# Mutating an antibody against a Campylobacter WGR domain protein

The target was a WGR domain-containing protein from Campylobacter, or possibly one domain of it: MSFIILHKTMQNHHIRYYSLELSATLFGEFIVKRTYGNVRFKSFTGQKINSFTNYKEAKQFFETMKNKKIRRGYNLPNHNI

The starting binder was an antibody Fv: VH: DVQLKQSGPGLVQPSQSLSITCTVSGFSLSDHNVHWVRQSPGKGLEWLGVIELSGISLYNAAFISRLTISKDNSKSQVFFKMNSLQANDTGIYYCGRTNGTQSIYYWGQGTSVTVSS VL: DIQMTQTTSSLSASLGDRVTISCRASQDVYNDFNWYQQKPDGTVKLLIYYASRLYSGVPSRFSGSGSGTDYSLTISNLEQEDIATYFCQQTDDESSTFGGGTKLEIK

The two are predicted to dock like this:
Amino acid sequence: MSFIILHKTMQNHHIRYYSLELSATLFGEFIVKRTYGNVRFKSFTGQKINSFTNYKEAKQFFETMKNKKIRRGYNLPNHNI
Amino acid sequence: DVQLKQSGPGLVQPSQSLSITCTVSGFSLSDHNVHWVRQSPGKGLEWLGVIELSGISLYNAAFISRLTISKDNSKSQVFFKMNSLQANDTGIYYCGRTNGTQSIYYWGQGTSVTVSS
Amino acid sequence: DIQMTQTTSSLSASLGDRVTISCRASQDVYNDFNWYQQKPDGTVKLLIYYASRLYSGVPSRFSGSGSGTDYSLTISNLEQEDIATYFCQQTDDESSTFGGGTKLEIK
Repeated sequence: MSFIILHKTMQNHHIRYYSLELSATLFGEFIVKRTYGNVRFKSFTGQKINSFTNYKEAKQFFETMKNKKIRRGYNLPNHNI
Repeated sequence: DVQLKQSGPGLVQPSQSLSITCTVSGFSLSDHNVHWVRQSPGKGLEWLGVIELSGISLYNAAFISRLTISKDNSKSQVFFKMNSLQANDTGIYYCGRTNGTQSIYYWGQGTSVTVSS
Repeated sequence: DIQMTQTTSSLSASLGDRVTISCRASQDVYNDFNWYQQKPDGTVKLLIYYASRLYSGVPSRFSGSGSGTDYSLTISNLEQEDIATYFCQQTDDESSTFGGGTKLEIK
């Protein structure tokens, strides 16, 4: 399905990650899982799970959330050129 | 059994600092985030900030200049300190724990704070 | 910053009534949205999360609806114990905002 992880450097110089995962269940549902935390910590800070019966709705939600986080200062972790 | 118990004096004088301790039981502060919310007559409920499991604190922008949230994991205590209180800071202050969904499932009993001359 | 507006600050209704409390966000909150009940003694409880999901132990007469910027809490078959102030909340990974509250009284 789809997966992306984004990073943001916080005011205290810690790096926050925000991941989005779009997957399908065995029951024909589509799930978007949003997970965030500190890259130096094993445990996540928070996680939100949304279920959809339609792939197009799930994909639209995934892209909307991704773009929202990019607008708020999240970036792809490897910007080396 | 998850509990959040709040202590601290009801502050009564303007310009002074408010300190509240939220003592938790039934869970580890290294595994959960603790939020602070106040209720005032003029503004209803206001989110003030959070100390996350990692020890990182995030604040409502309106309070960042005068608010510090910290914790001691070994003592199961979260510390709330707000400086320069004024009359409009009068209200009830709550600590609360989330279960990862950013919804506050467990609330402290509240600390009533009155700021008057 | 996202502002949450509950335009009705106080509401009176009769026992057994169906009551709807509204909350409007200043921008889309994508159902990252909760409802809380504050009893007169100051006790606060979560009722609804993700705009429409009933928290465990909350009576089924409570329901949440809405999307985008407009959200509602509905109480069917109003009971005496439902005397409280009801608050909406939007959540984000870095911040949160509450509405001003709607005080519900039984007439």

The site spanned the target's strands, neighbouring loops and a helix, and was rich in lysine and arginine. The antibody met it with acidic residues: H:Glu52 paired with Arg16, L:Asp32 with Arg34 and Lys48, L:Asp92 with Lys69 and Arg72, L:Asp93 with Lys69, and L:Glu94 with Lys8.

H: and L: mark the antibody's heavy and light chains, and residues without a prefix belong to the target. Numbering is sequential along each chain. All structures and mutation effects here were computed, not measured. Each step was compared with the baseline, the best design up to that point.

## Step 1: H:Q102L and L:Y30F

The predicted outcome for H:Q102L with L:Y30F was a loss against the baseline. H:Gln102, in CDR-H3, had hydrogen-bonded to Tyr36 and packed against Tyr36 and Lys48. Leucine, with no polar tip, only grazed Tyr36. In CDR-L1, L:Phe30 kept the tyrosine's contact with helix residues Thr64 and Met65 but lost Phe61. The salt bridge from L:Asp92 to Lys69 also went. Either mutation could have been responsible.

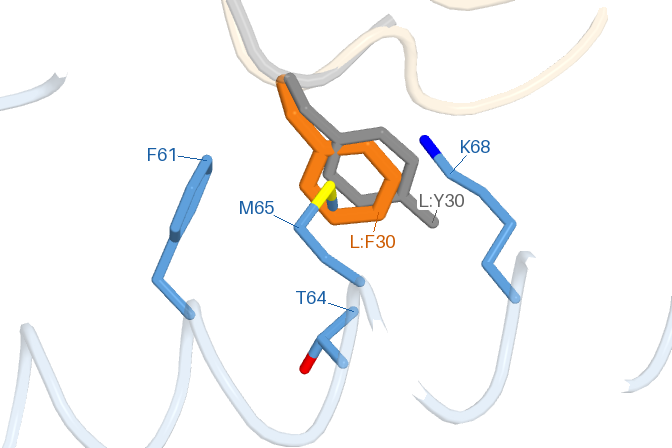
L:Y30F near Phe61, Thr64, Met65 and Lys68, with the old side chain in gray, the new one in orange and target residues in blue. Here and below, any dashes link polar atoms that lie close in one sampled model; only those that persist from model to model count as bonds in the text.

## Step 2: H:E52Q and H:L53N

Carrying H:E52Q and H:L53N, both in CDR-H2, the antibody was predicted to bind worse than the baseline. H:Gln52 still rested on Thr45 and found a hydrogen bond to Asn38, but the salt bridge to Arg16 was gone. H:Asn53 bonded to the backbone of Phe44, which leucine had only brushed. The new hydrogen bonds may have been poor compensation for the lost charge pair.

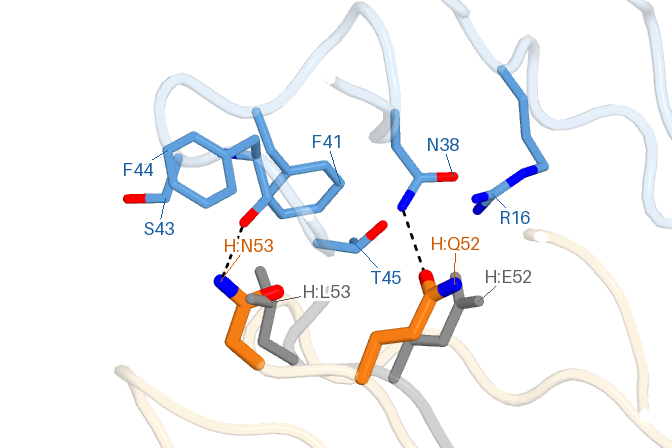
H:E52Q and H:L53N with Arg16, Asn38, Phe41, Ser43, Phe44 and Thr45.

## Step 3: H:L58R and L:D32L

With H:L58R and L:D32L, the antibody was expected to bind far less avidly, and it adopted a different pose. L:Asp32, in CDR-L1, had formed salt bridges with Arg34 and Lys48, whereas leucine lay against Phe61. H:Leu58, in CDR-H2, had skimmed Met10 and Arg16, while arginine ended up near the like charge of Lys48. Removing an acid and adding a base probably both sat badly with such a positive surface.

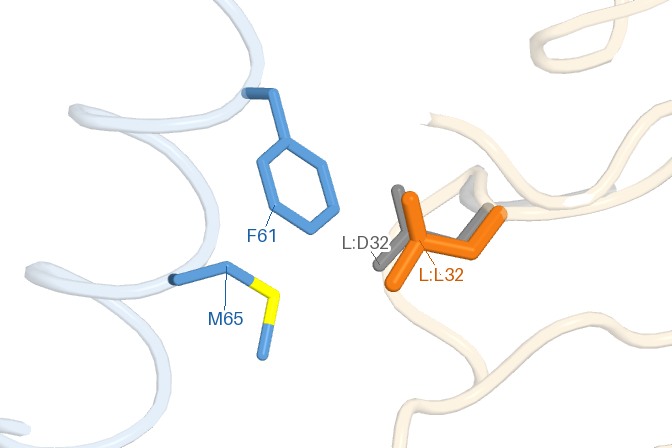
L:D32L with Phe61 and Met65, the old binder laid onto the new pose.

## Step 4: L:D32F and L:D93Y

For L:D32F with L:D93Y, the computed outcome was a large loss. L:Phe32 packed against Lys48 and Asn50 but could form no salt bridge. In CDR-L3, L:Asp93 had paired with Lys69, hydrogen-bonded to Tyr74 and nestled against Tyr18 and Tyr36. Tyrosine kept none of this and made only glancing contact with Lys48. H:Gln102 also lost its hold on Tyr36 and Lys48. Aromatic bulk appeared to be no substitute for these acids.

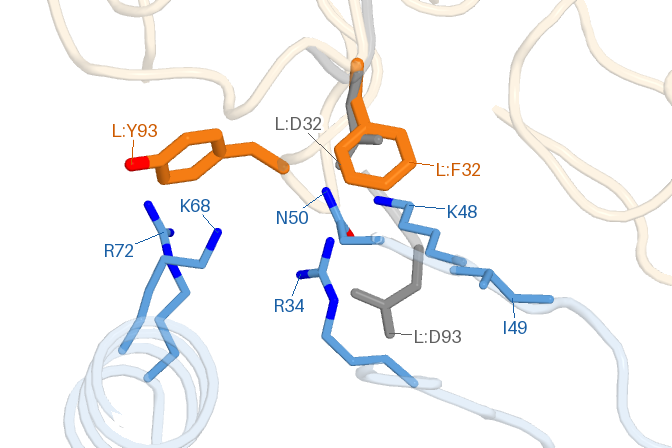
L:D93Y and L:D32F with Arg34, Lys48, Ile49, Asn50, Lys68 and Arg72, the old binder laid onto the new pose.

## Step 5: H:E52H

The antibody carrying H:E52H was predicted to bind far worse. No reliable pose emerged, so there were no new contacts to read. Glutamate had paired with Arg16 and packed against Thr45, and a rigid, largely neutral ring plausibly could not fill that role.

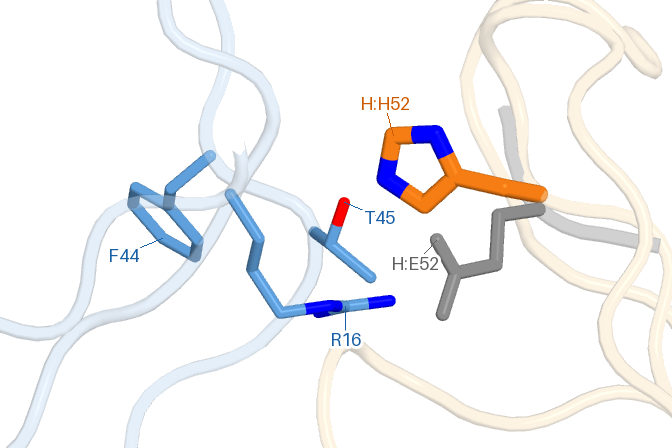
H:E52H with Arg16, Phe44 and Thr45, the variant laid onto the earlier design's pose.

## Step 6: H:S57A and H:G100L

With H:S57A and H:G100L, the antibody was expected to bind much as before. H:Ser57, in CDR-H2, had made no consistent contact, while alanine's backbone hydrogen-bonded to Gln11. In CDR-H3, H:Gly100 had formed a backbone hydrogen bond with Gln47, which leucine merely grazed. These changes may have cancelled, or neither may have mattered much. The baseline stayed.

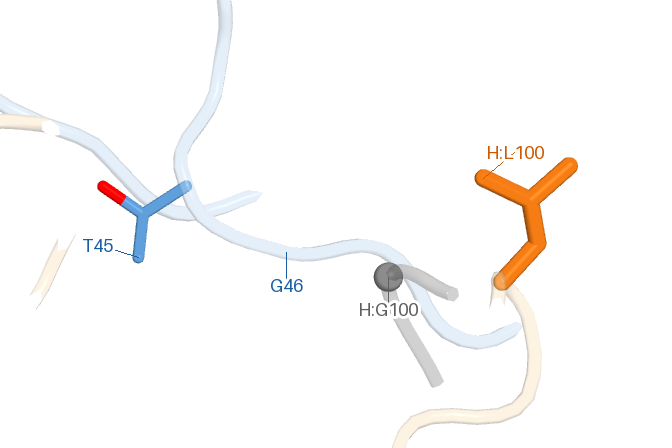
H:G100L beside Thr45 and Gly46.

## Step 7: L:Y50L and L:E94V

The predicted result of L:Y50L with L:E94V was a wash. L:Tyr50, in CDR-L2, had packed against Lys48 and bonded to the backbone of Ile49, but leucine hardly reached Ile49. Valine, in CDR-L3, gave up the contacts of L:Glu94 with Lys8, Met10 and Tyr74. New hydrogen bonds from H:Glu52 to Thr45 and from the L:Asp92 backbone to Arg72 may have helped offset this. Not every salt bridge seemed essential, though the pair was not kept.

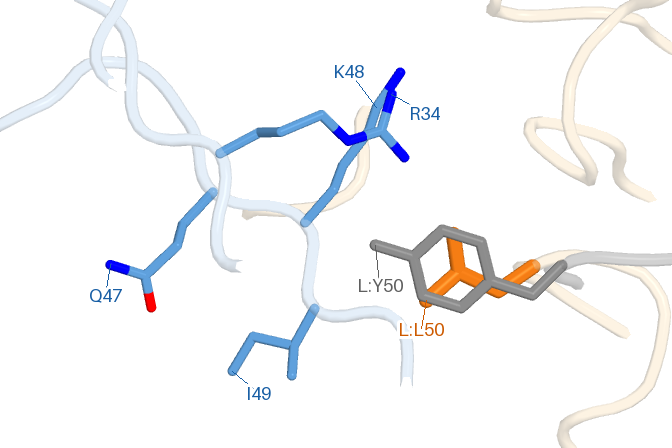
L:Y50L with Arg34, Gln47, Lys48 and Ile49.

## Step 8: H:L58M

Carrying H:L58M, the antibody was predicted to bind like the baseline. The longer, flexible methionine settled against Met10, which leucine had only skimmed, while H:Gln102 stopped packing against Lys48. The extra hydrophobic contact brought no net benefit, and leucine stayed.

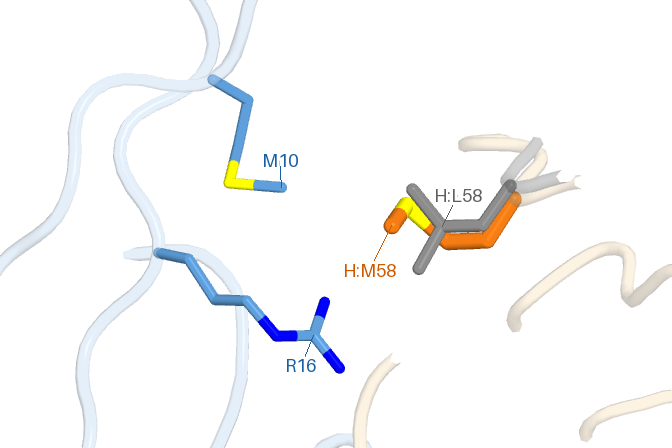
H:L58M beside Met10 and Arg16.

## Step 9: H:E52K

With H:E52K, the antibody was expected to bind far less avidly. As with histidine, no dependable pose was found. Lysine put a positive charge where glutamate had paired with Arg16, so repulsion was a likely contributor.

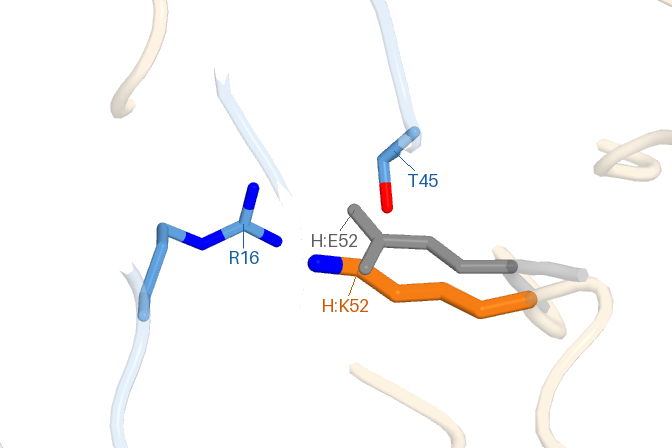
H:E52K with Arg16 and Thr45, the variant laid onto the earlier design's pose.

## Step 10: H:G100I and L:D93W

The modelled outcome for H:G100I with L:D93W was a loss. H:Ile100 kept the backbone bond to Gln47 and added packing against Phe44, Gly46 and Gln47. L:Trp93 spread across Tyr18, Arg34, Tyr36 and Lys48, but lacked the aspartate's salt bridge to Lys69 and hydrogen bond to Tyr74. L:Glu94 picked up Lys69 instead. Broader packing did not rescue the pair, perhaps because position 93 needed its charge.

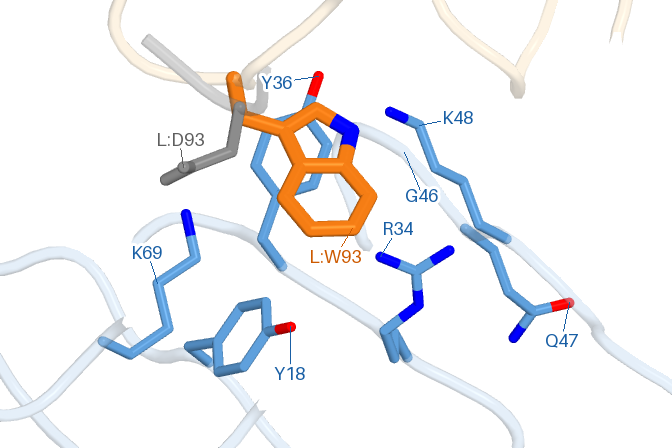
L:D93W with Tyr18, Arg34, Tyr36, Gly46, Gln47, Lys48 and Lys69.

## Step 11: H:S54D

Carrying H:S54D, the antibody was predicted to bind better, and this became the new baseline. Serine, in CDR-H2, had simply rested on Phe41. Aspartate kept that contact, packed against Thr45 and hydrogen-bonded to Asn38. Its neighbours engaged more closely too, with H:Glu52 bonding to Thr45 and H:Leu53 packing against Phe41.

H:Gln102 lost its packing against Tyr36, and L:Tyr50 its bond to Ile49. Even so, a better-seated CDR-H2 and extra negative charge near a basic surface offered a reasonable explanation for the gain.

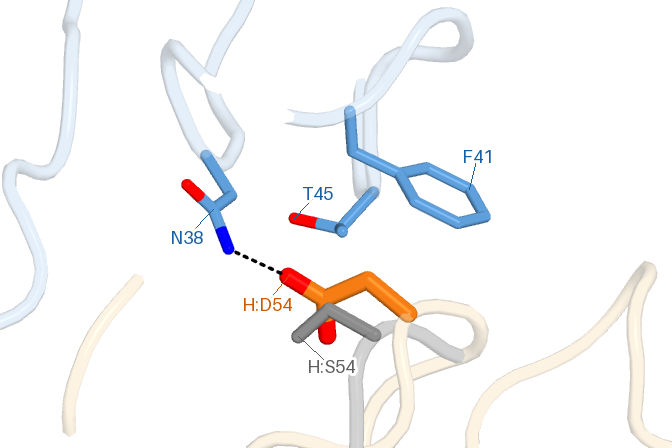
H:S54D with Asn38, Phe41 and Thr45.

## Step 12: H:N99D and H:G100L

With H:N99D and H:G100L, the antibody was expected to bind more avidly, and both joined H:S54D in the baseline. The contacts did not explain why. Position 99, in CDR-H3, had no stable target contact as asparagine or aspartate, and position 100 only brushed Gln47 before and after. Longer-range attraction to the positive site or a change in loop shape could have contributed.

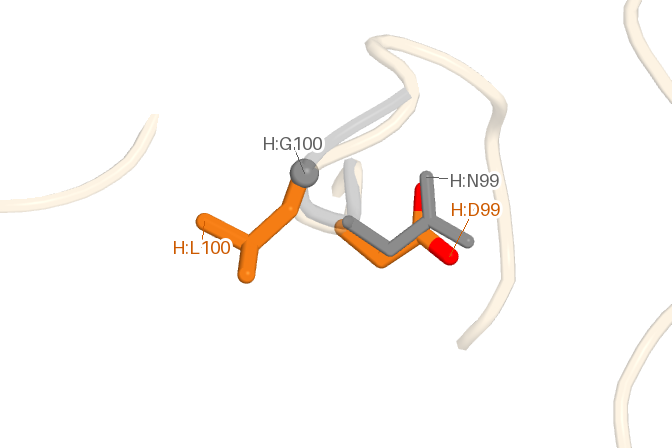
H:G100L and H:N99D, with no target residue close enough to be drawn.

## Step 13: H:L58F and L:Y30F

Against the updated baseline, the prediction for H:L58F with L:Y30F was a loss. H:Phe58 packed against Met10 and Arg16, which leucine had scarcely touched. L:Phe30 kept Thr64 and Met65 and added Lys68. Elsewhere, H:Asp54 lost its packing against Thr45, and L:Glu94 its packing against Tyr74. L:Y30F had now appeared in two losing pairs, which cast suspicion on removing the hydroxyl without isolating it as the cause.

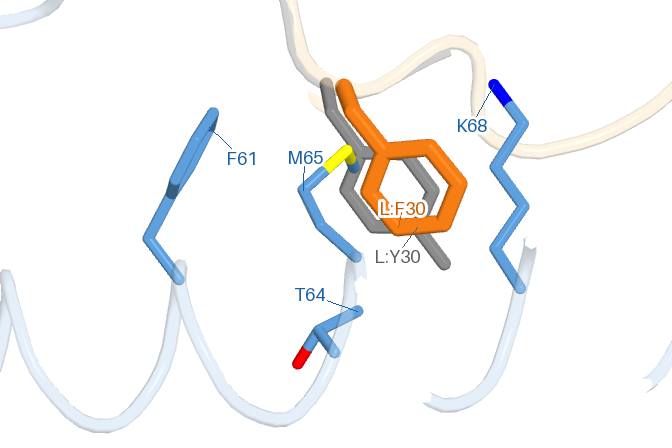
L:Y30F with Phe61, Thr64, Met65 and Lys68.

## Step 14: L:D32I

The antibody carrying L:D32I was predicted to bind worse. Isoleucine packed against Lys48 but forfeited the salt bridges to Arg34 and Lys48. H:Gln102 also lost its contact with Lys48 and its bond to the Gln47 backbone. This single mutation supported what the leucine and phenylalanine variants had suggested: the position seemed to need charge more than hydrophobic contact.

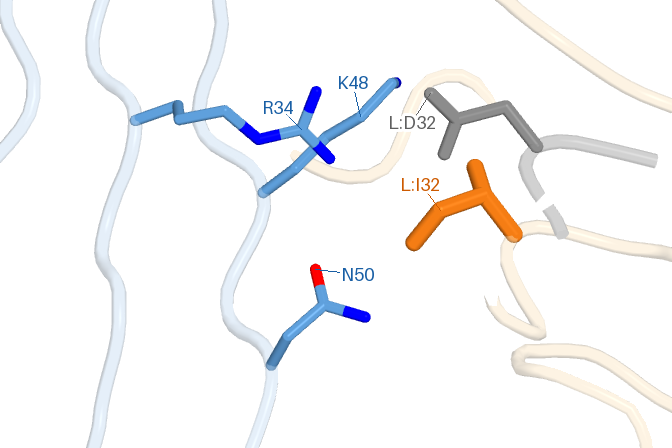
L:D32I with Arg34, Lys48 and Asn50.

## Step 15: L:D93T

With L:D93T, the antibody was expected to bind less avidly. In this baseline, L:Asp93 formed salt bridges with Arg16 and Lys69, bonded to Arg16 through its backbone and packed against Tyr18 and Tyr36. Threonine only grazed Arg72. The H:Asp54 bond to Asn38 and the L:Asp92 pairing with Lys69 also disappeared. Since a small polar residue lost out as well, bulk alone was unlikely to explain the tyrosine and tryptophan results. The missing carboxylate was the common thread.

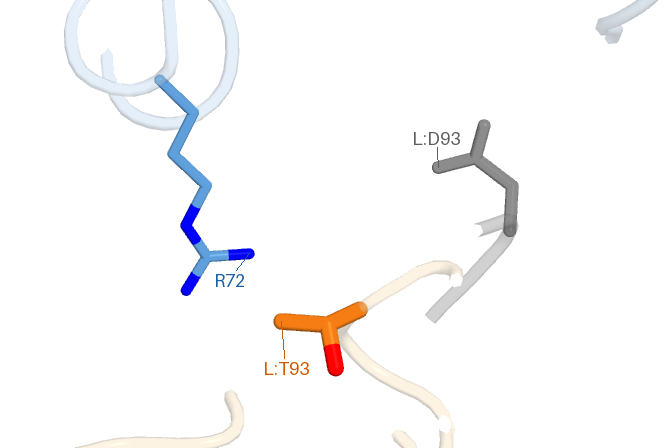
L:D93T near Arg72, the old binder laid onto the new pose.

## Step 16: H:E52L

The computed outcome for H:E52L was a loss. Leucine preserved the packing against Thr45, but neither the hydrogen bond to it nor the salt bridge to Arg16. H:Asp54 also slipped off Thr45. Every replacement tried at position 52 had removed the negative charge and fared worse, with histidine and lysine the most damaging.

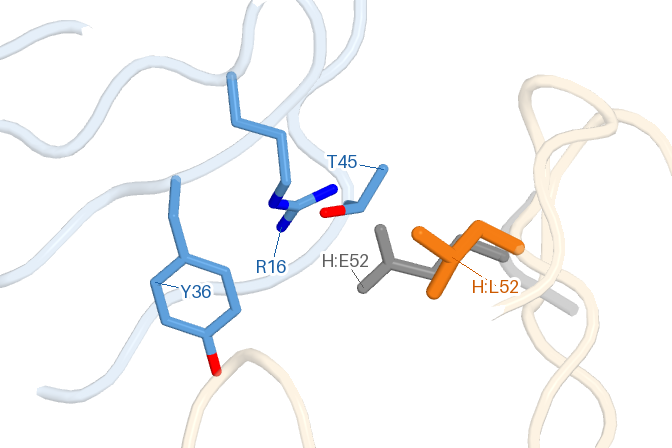
H:E52L with Arg16, Tyr36 and Thr45.

## Step 17: H:L100S

Carrying H:L100S, the antibody was predicted to bind like the baseline, so leucine stayed. Both side chains only brushed Gln47, though L:Glu94 lost its packing against Tyr74. Leucine's bulk therefore seemed unimportant. That hinted at H:N99D as the source of the gain in step 12, although it was never tried alone.

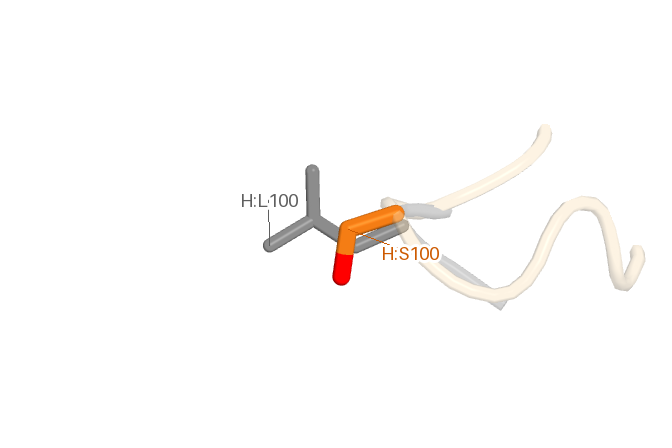
H:L100S, with no target residue close enough to be drawn.

## The resulting design

The best design came from step 12 and carried H:S54D, H:N99D and H:G100L. It was predicted to bind far better than the starting antibody, with a confidently modelled interface.

Its sequence was: VH: DVQLKQSGPGLVQPSQSLSITCTVSGFSLSDHNVHWVRQSPGKGLEWLGVIELDGISLYNAAFISRLTISKDNSKSQVFFKMNSLQANDTGIYYCGRTDLTQSIYYWGQGTSVTVSS VL: DIQMTQTTSSLSASLGDRVTISCRASQDVYNDFNWYQQKPDGTVKLLIYYASRLYSGVPSRFSGSGSGTDYSLTISNLEQEDIATYFCQQTDDESSTFGGGTKLEIK

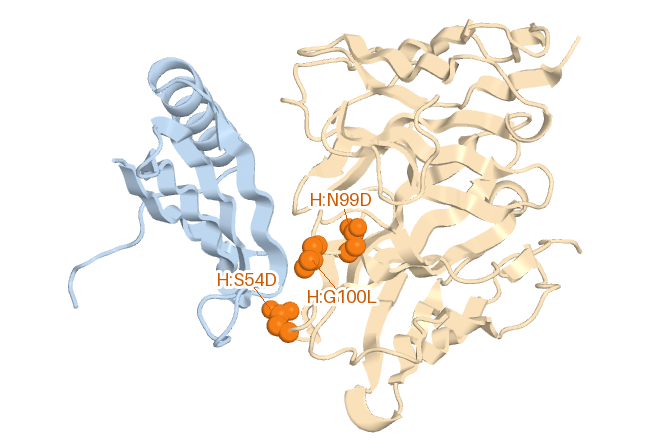
The whole final complex, with the target in pale blue, the binder in pale orange and the side chains that differ from the start as orange spheres.

## What this target wants from a binder

The predictions favored acidic side chains facing the target's lysines and arginines. The best-supported anchors were H:Glu52 against Arg16, L:Asp32 against Arg34 and Lys48, and L:Asp93 against Arg16 and Lys69. Aspartate at H:54 improved on serine, bonding to Asn38 beside Phe41 and Thr45. Aspartate at H:99 probably helped despite having no steady contact. L:Asp92 paired with Lys68 and Lys69 but was never mutated.

On weaker evidence from paired mutations, the predictions favored keeping a polar glutamine at H:102, by Gln47 and Lys48, and tyrosine at L:30, against the helix. There was more freedom at H:100, which accepted leucine or serine, and at H:58, which accepted methionine. L:Tyr50 and L:Glu94 could be replaced together with little predicted effect.

The changes to avoid were introducing positive charge into CDR-H2 and trading an anchoring acid for a neutral side chain, even one that packed more broadly.